# Fitting a minibinder to a phage tail assembly protein

How do you cover a surface that is both oily and charged? This site on a phage tail assembly protein from Stappiaceae is mostly helical, with methionines, leucines and phenylalanines lying among acidic and other polar side chains. An 82-residue minibinder meets it with two helices.

Target sequence: MAKPKSKDVKLEFPVEHDGREISVLTIRRMRAGDSLIAEGVESQAEAGFALLAELAGQPIEVIKALDLDDFAAASEAMASQMGKQSRALMKAMKQSDEAASPGGI

Starting binder: SALARLKQTHHRPSFEIFLVKFVLTAKLLAAEGRAARAGEGEKKEKEKEEEKAARLRRLIAKAERMERELEEEFNRQAPLLQ

Backbone model:
Amino acid sequence: MAKPKSKDVKLEFPVEHDGREISVLTIRRMRAGDSLIAEGVESQAEAGFALLAELAGQPIEVIKALDLDDFAAASEAMASQMGKQSRALMKAMKQSDEAASPGGI
Amino acid sequence: SALARLKQTHHRPSFEIFLVKFVLTAKLLAAEGRAARAGEGEKKEKEKEEEKAARLRRLIAKAERMERELEEEFNRQAPLLQ
């Protein structure tokens, strides 16, 4: 199957902003220049919110208003758009954790 | 080699680790929220979410260690790139 250019995240808890109800976030593919968003912000947390807002095409206030489950889903969608190196790093870290502490305890 | 790549790209590997840390933190907050919302009759689900949170905290700590190690390596090499 062809890879989609973006990922839709249906919000379990829609957000109201400026009189509009937002029930779906559409997360676009990350571009090389998006890393500059993080360089312009001192706080890593704020940089992450700004990046997610940019990819979703939404004001940062919408991202800050997300339910925590929806925030995690949106962040996962952003993760699926990460570059090859970032995805490989995430996978390697998960494998190391399984070896060191097999789940289920 | 790796030194030549650093000279040519000006890329800091910290952005990749930053993204990983941000995503792991988002998942941690969600797991903690679900654990906090678990009622008395949902003890098994609460324990499941707490275990998930514990794994996520370990992964975040590992990412932070890797970030420090990469920054130290980058700073050690910076004088050599001039």

Every structure here, and every gain, loss or tie, is computed rather than measured. Mutations are always in the binder, and each mutant is built on, and compared with, the best design so far.

## Mutant 1

Hypothetically, would L19N + K27R make binding worse or better?

Result: Worse, by prediction. In the binder's first helix, N19 still meets target M30 and M82, but sets a polar amide against oily methionines, a likely cost. R27 keeps the salt bridge to target E76 but no longer packs against it. Neither mutation is kept.

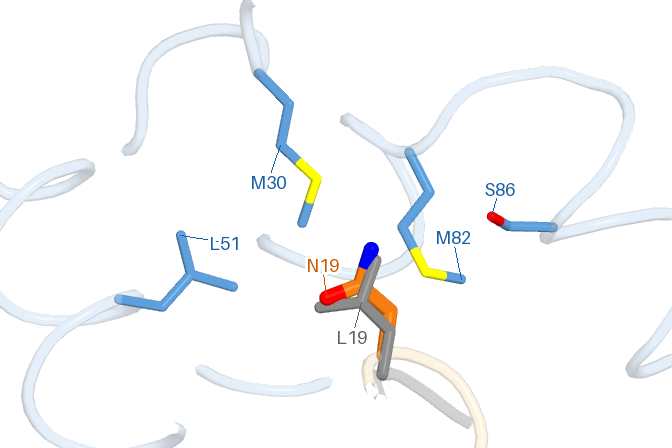
L19N near target M30 and M82, with the old side chain gray, the new one orange and target residues blue. Here and below, any dashes link polar atoms that lie close in one sampled model; the text follows the consensus of the predictions, so the two can differ.

## Mutant 2

Following F18S + K27Y, how does binding compare with the best design so far?

Result: It is predicted to be weaker. The F18 ring covers target Q44, A47 and G48, whereas little serine only grazes Q44. Y27 trades the salt bridge with target E76 for a hydrogen bond. Either loss could matter, and both mutations are dropped.

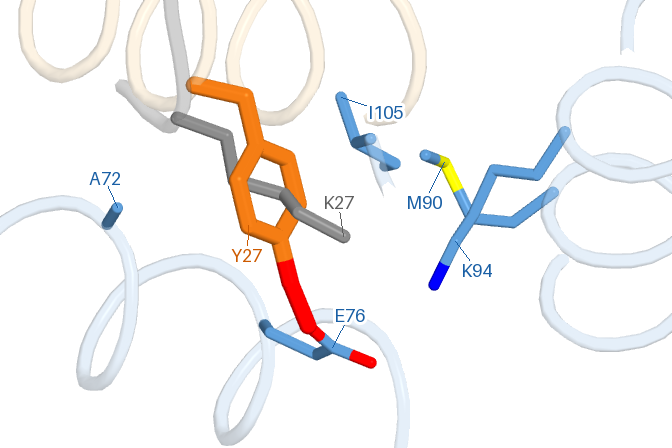
K27Y with target A72, E76 and K94.

## Mutant 3

What do you predict E16N + K21Q does to target engagement?

Result: Probably weaker engagement. N16 hydrogen-bonds to target Q85 and S86, where E16 only rests on S86, and Q21 preserves the hydrogen bond to target Q44. These contacts do not explain the decline, though two charges are gone. The starting design stays.

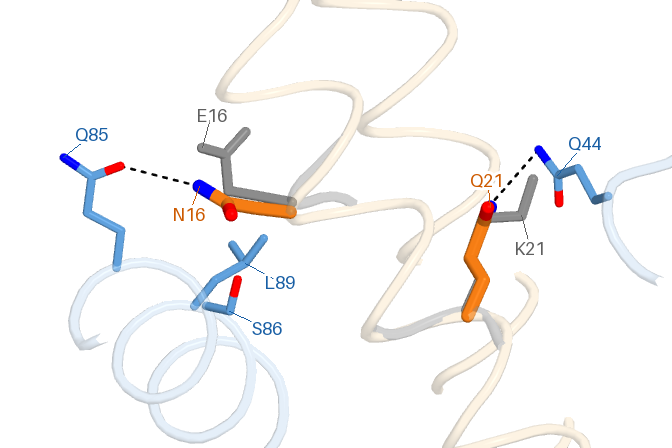
E16N + K21Q with target Q44, Q85 and S86.

## Mutant 4

Would E16D + V23I + L59M weaken or strengthen binding?

Result: The model says strengthen, and all three carry forward. The shorter D16 hydrogen-bonds to target S86 and touches Q85. I23, one carbon larger than valine, adds target M78 and M82 to its contacts. In the second helix, M59 keeps target M93 and exchanges D97 for K94. Fuller nonpolar packing plausibly helps, but no single mutation can take the credit.

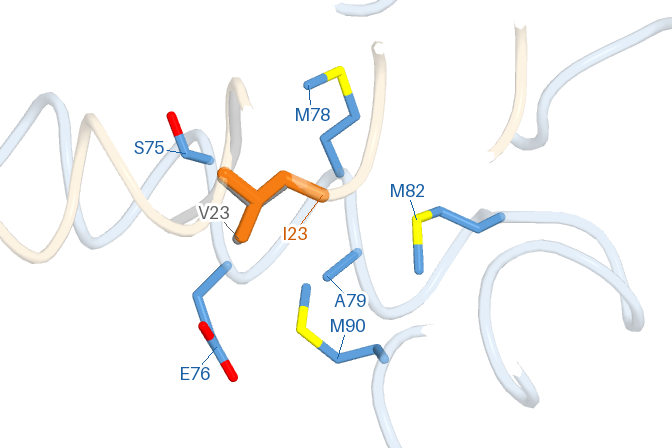
V23I among target M78, A79, M82 and M90.

## Mutant 5

Following L19R, how does the binder compare?

Result: Predicted binding is far worse, with no reliable placement on the target. L19 nestles among target M30, M78 and M82, which presumably cannot accommodate a long, charged side chain. Leucine stays.

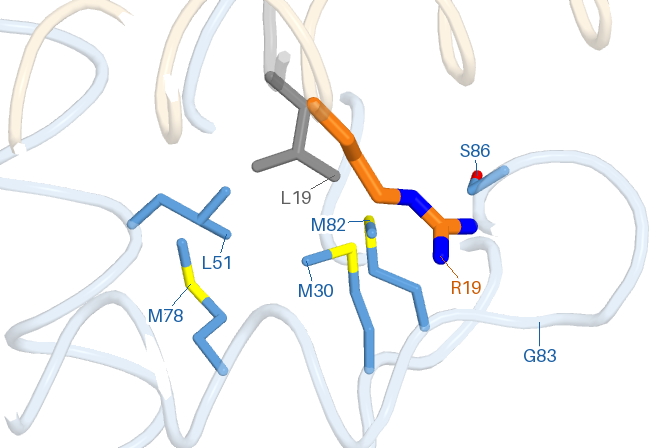
L19R with target M30, M78 and M82.

## Mutant 6

What consequence do you expect from D16G + A30T?

Result: Probably much weaker engagement, so neither is kept. G16 loses the hydrogen bond to target S86, while T30 settles against target A72, which alanine only brushes. Binder L19, F22 and I23 each lose a nonpolar contact. Glycine and threonine both favor helices less than the residues they replace, which may unsettle the first helix.

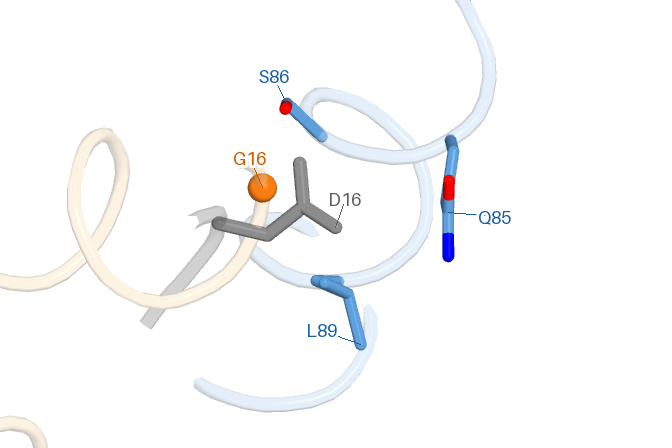
D16G near target Q85, S86 and L89.

## Mutant 7

Hypothetically, is the binder worse or better with L24E + R37Y + E67K?

Result: Far worse in the model, which finds no convincing complex. E24 puts a charge where leucine lies on target M90, Y37 cannot form the salt bridge to target D69, and K67 reverses a charge that hydrogen-bonds to target Q44. Any could contribute, and all are discarded.

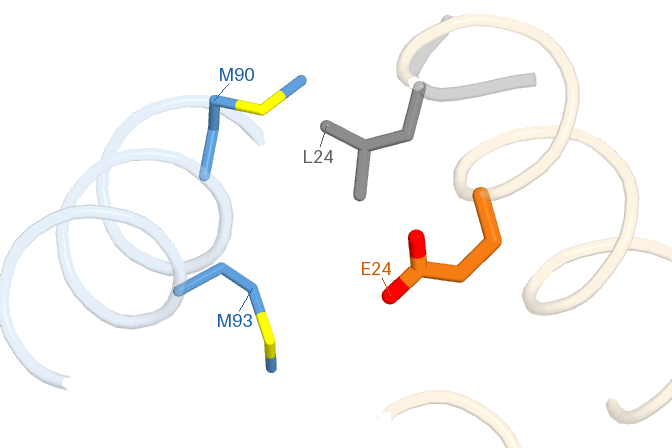
L24E, laid onto the earlier design's pose, with target M90 and M93.

## Mutant 8

How does binding compare after K27N?

Result: It is predicted to be comparable, and K27 stays. Asparagine replaces the salt bridge to target E76 with a hydrogen bond, but also removes a positive charge near target K94. Lost attraction and relieved repulsion may roughly cancel.

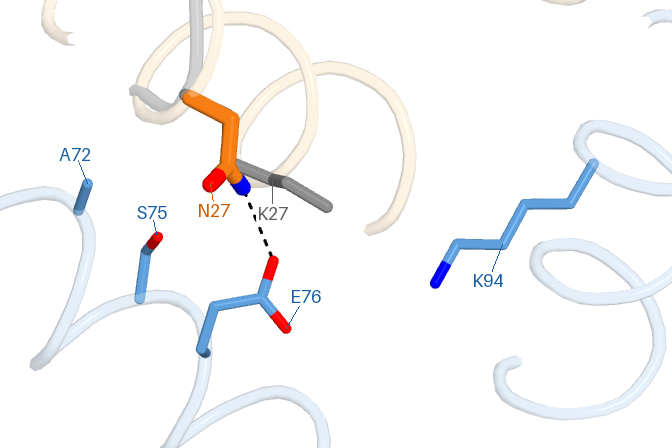
K27N with target E76 and K94.

## Mutant 9

What do you predict for engagement with D16L + K21Q + I23W?

Result: Probably weaker engagement, and the set is dropped. L16 reaches target M82 but cannot hydrogen-bond to S86, while Q21 still bonds to target Q44. Bulky W23 leaves target M78 and M82 for the charged E76 and K94, suggesting that it outgrows the space isoleucine fills.

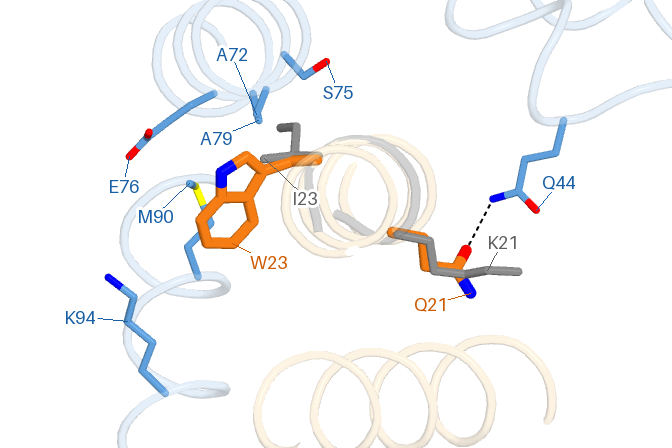
I23W + K21Q with target Q44, E76, M90 and K94.

## Mutant 10

Would L19V make binding worse or better?

Result: Worse, as computed, so L19 remains. Valine still touches target M30 and M82 but falls short of M78. Taken with the asparagine and arginine mutants, this suggests that the position needs both nonpolar character and leucine's reach.

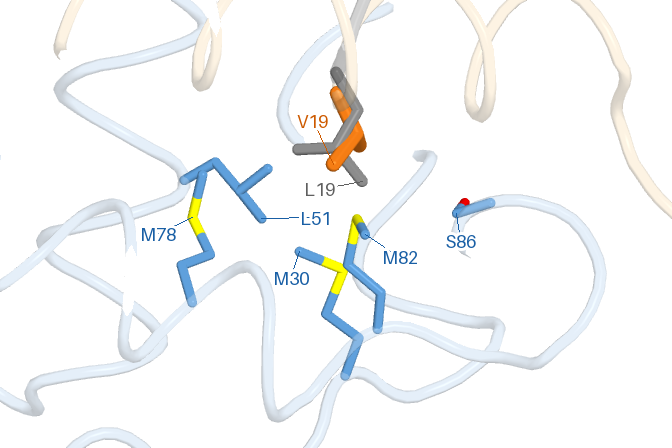
L19V with target M30, M78 and M82.

## Mutant 11

Following A63L, how does the binder compare with the best design so far?

Result: It is predicted to bind better, and A63L carries forward. Alanine in the second helix now hardly reaches target M93, whereas leucine lies against both L89 and M93. Binder V20 also gains contact with target S86. This lone mutation probably helps by filling a gap over an oily patch.

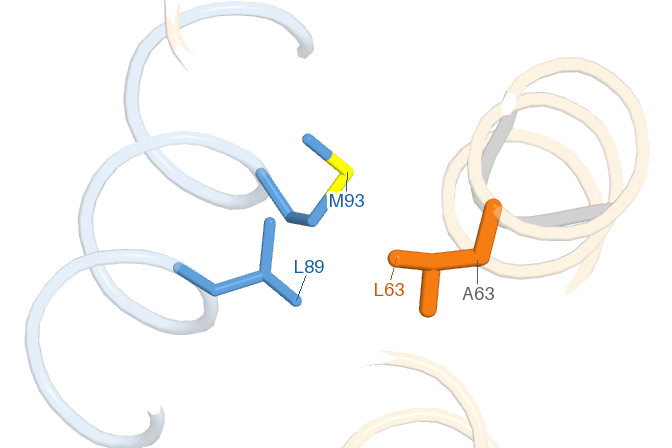
A63L beside target L89 and M93.

## Mutant 12

What consequence do you predict for P13Q + L24F?

Result: Probably stronger engagement, and both are kept. L24 touches only target M90, while the F24 ring spreads across M90, M93 and K94. Methionine packs well against aromatic rings. Position 13 makes no lasting target contact with either residue, but removing proline may adjust the first helix, and binder H11 gains a hydrogen bond to target S35. Their separate effects are unknown.

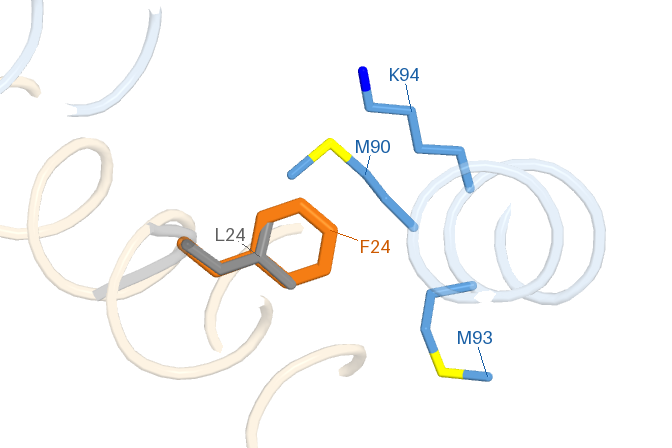
L24F with target M90, M93 and K94.

## Mutant 13

Hypothetically, would F18H + A26L + L63V weaken or strengthen binding?

Result: Predicted binding weakens greatly, and none is retained. H18 only skims target Q44, giving up A47 and G48, and V63 loses target L89. L26 adds target G48 and L52 to alanine's contact with F71, yet binder H11 and F15 lose contacts. Extra bulk may displace the helix while the other two mutations thin the packing.

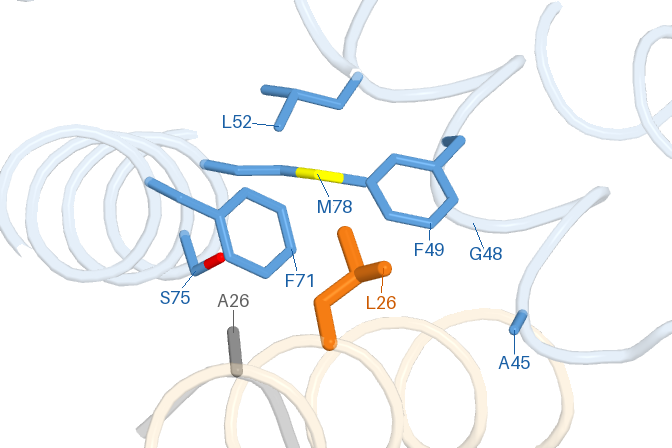
A26L with target G48, L52 and F71.

## Mutant 14

How does binding compare following F18Y?

Result: It is predicted to be worse, so F18 stays. Tyrosine keeps the ring contacts with target Q44, A47 and G48 and adds hydrogen bonds to the backbone of Q44 and G48. However, binder F22 loses target F49. The new bonds may not repay the cost of burying a hydroxyl and shifting a neighbor.

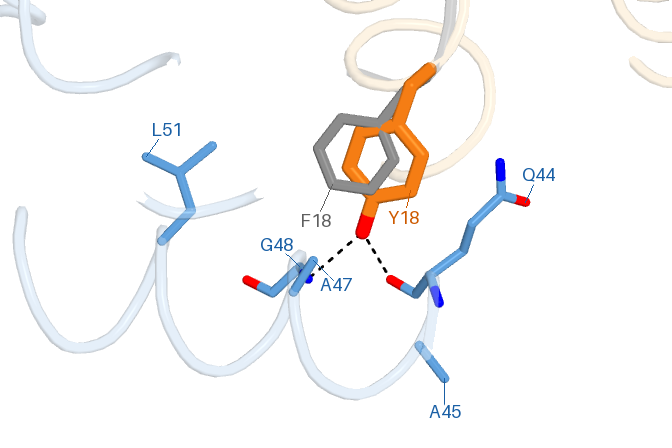
F18Y against target Q44, A47 and G48.

## Mutant 15

What do you expect A26F + R58E + K62R to do to engagement?

Result: Probably much weaker engagement, and all three are dropped. F26 reaches target F49 as well as F71. E58 gives up the salt bridge to target D97, while R62 keeps lysine's contacts and adds a hydrogen bond to the target M93 backbone. Crowding at position 26 or an acid near D97 could be responsible.

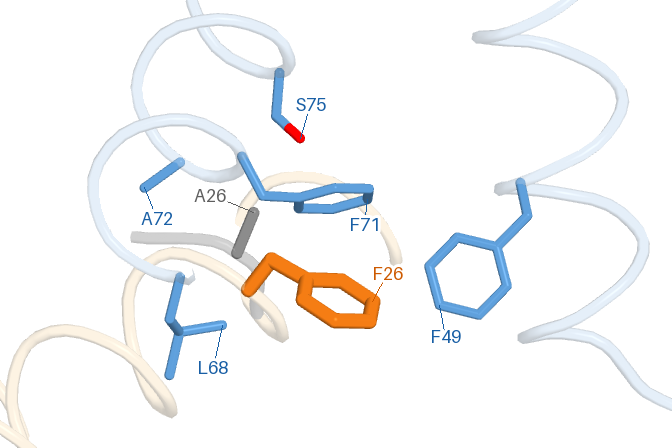
A26F with target F49 and F71.

## Mutant 16

Would F15A + A30L leave binding worse or better?

Result: Far worse, by prediction, so neither is kept. F15 rests on target S35 and L51, but alanine just grazes S35. L30 presses against target L68, D69 and A72, while binder L19, F22 and I23 lose the same contacts as in mutant 6. Both mutants enlarge position 30, so that may pry the helix away, although the missing ring could matter too.

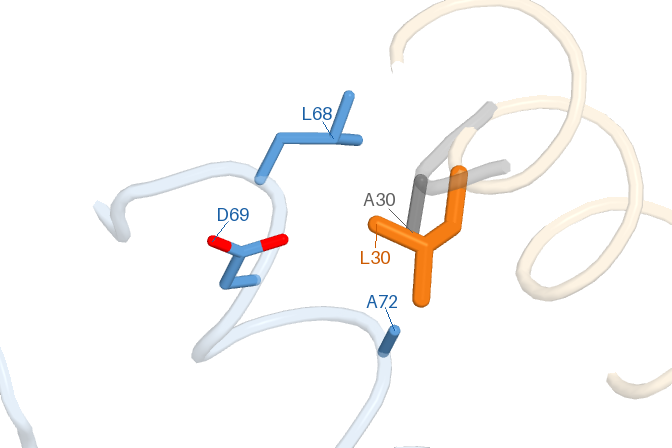
A30L with target L68, D69 and A72.

## Mutant 17

Following R58K, how does the binder compare?

Result: Predicted binding is comparable, and R58 stays. Lysine keeps the positive charge but makes no persistent target contact, losing the salt bridge to D97. That bridge seems to contribute little, so its loss alone is unlikely to explain mutant 15.

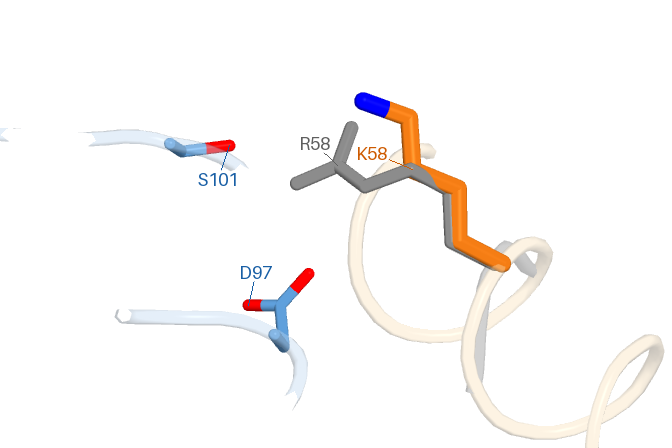
R58K near target D97 and S101.

## Mutant 18

What do you predict A26S does to target engagement?

Result: Probably little change, and A26 stays. Serine retains the contact with target F71 and adds a hydrogen bond to target S75. A small side chain appears to fit here, with the new bond perhaps just replacing one made to water.

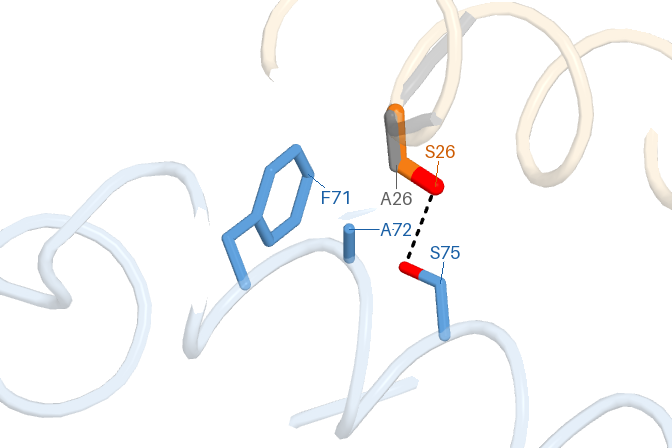
A26S with target F71 and S75.

## What this target wants from a binder

The best design overall comes from mutant 12 and is predicted to bind far better than the start, with a confidently modelled interface. It carries P13Q + E16D + V23I + L24F + L59M + A63L.

Final binder: SALARLKQTHHRQSFDIFLVKFIFTAKLLAAEGRAARAGEGEKKEKEKEEEKAARLRRMIAKLERMERELEEEFNRQAPLLQ

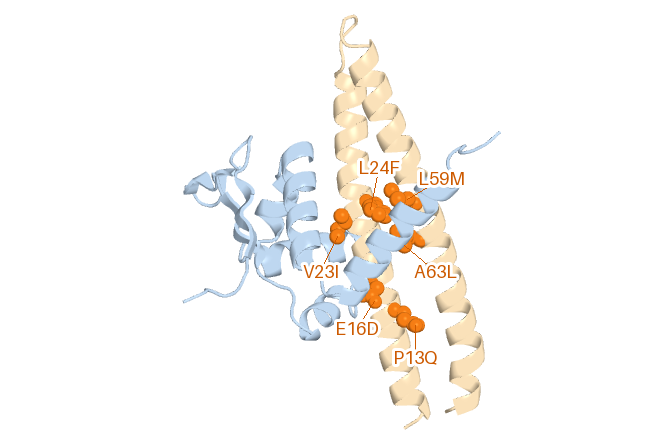
The final complex, with the target pale blue, the binder pale orange and side chains that differ from the start as orange spheres.

The predictions favor a well-fitted nonpolar core on the binder's first helix. L19 and I23 meet the target's methionine cluster around M78 and M82, F18 covers target A47 and G48, and F15 and F22 pack on target L51 and F71, respectively. Binder F24, M59 and L63 enclose target M93 and its neighbors. The evidence is clearest for leucine at 19 and 63 and phenylalanine at 18, where single mutations isolate the effect.

Around that core, the favored design places D16 by target S86, K21 and E67 by target Q44, and R34 and R37 by target D69. The salt bridges from binder positions 27 and 58 appear replaceable.

The predictions argue against charge or a shorter side chain at binder position 19, and against a hydroxyl on the ring at 18. Less certainly, since those mutations come in groups, they disfavor glycine at 16, tryptophan at 23, an acid at 24, loss of the rings at 15 and 18, and bulk at 26 or 30. Added hydrogen bonds alone bring no predicted gain, while nonpolar side chains sized to the available space fare best.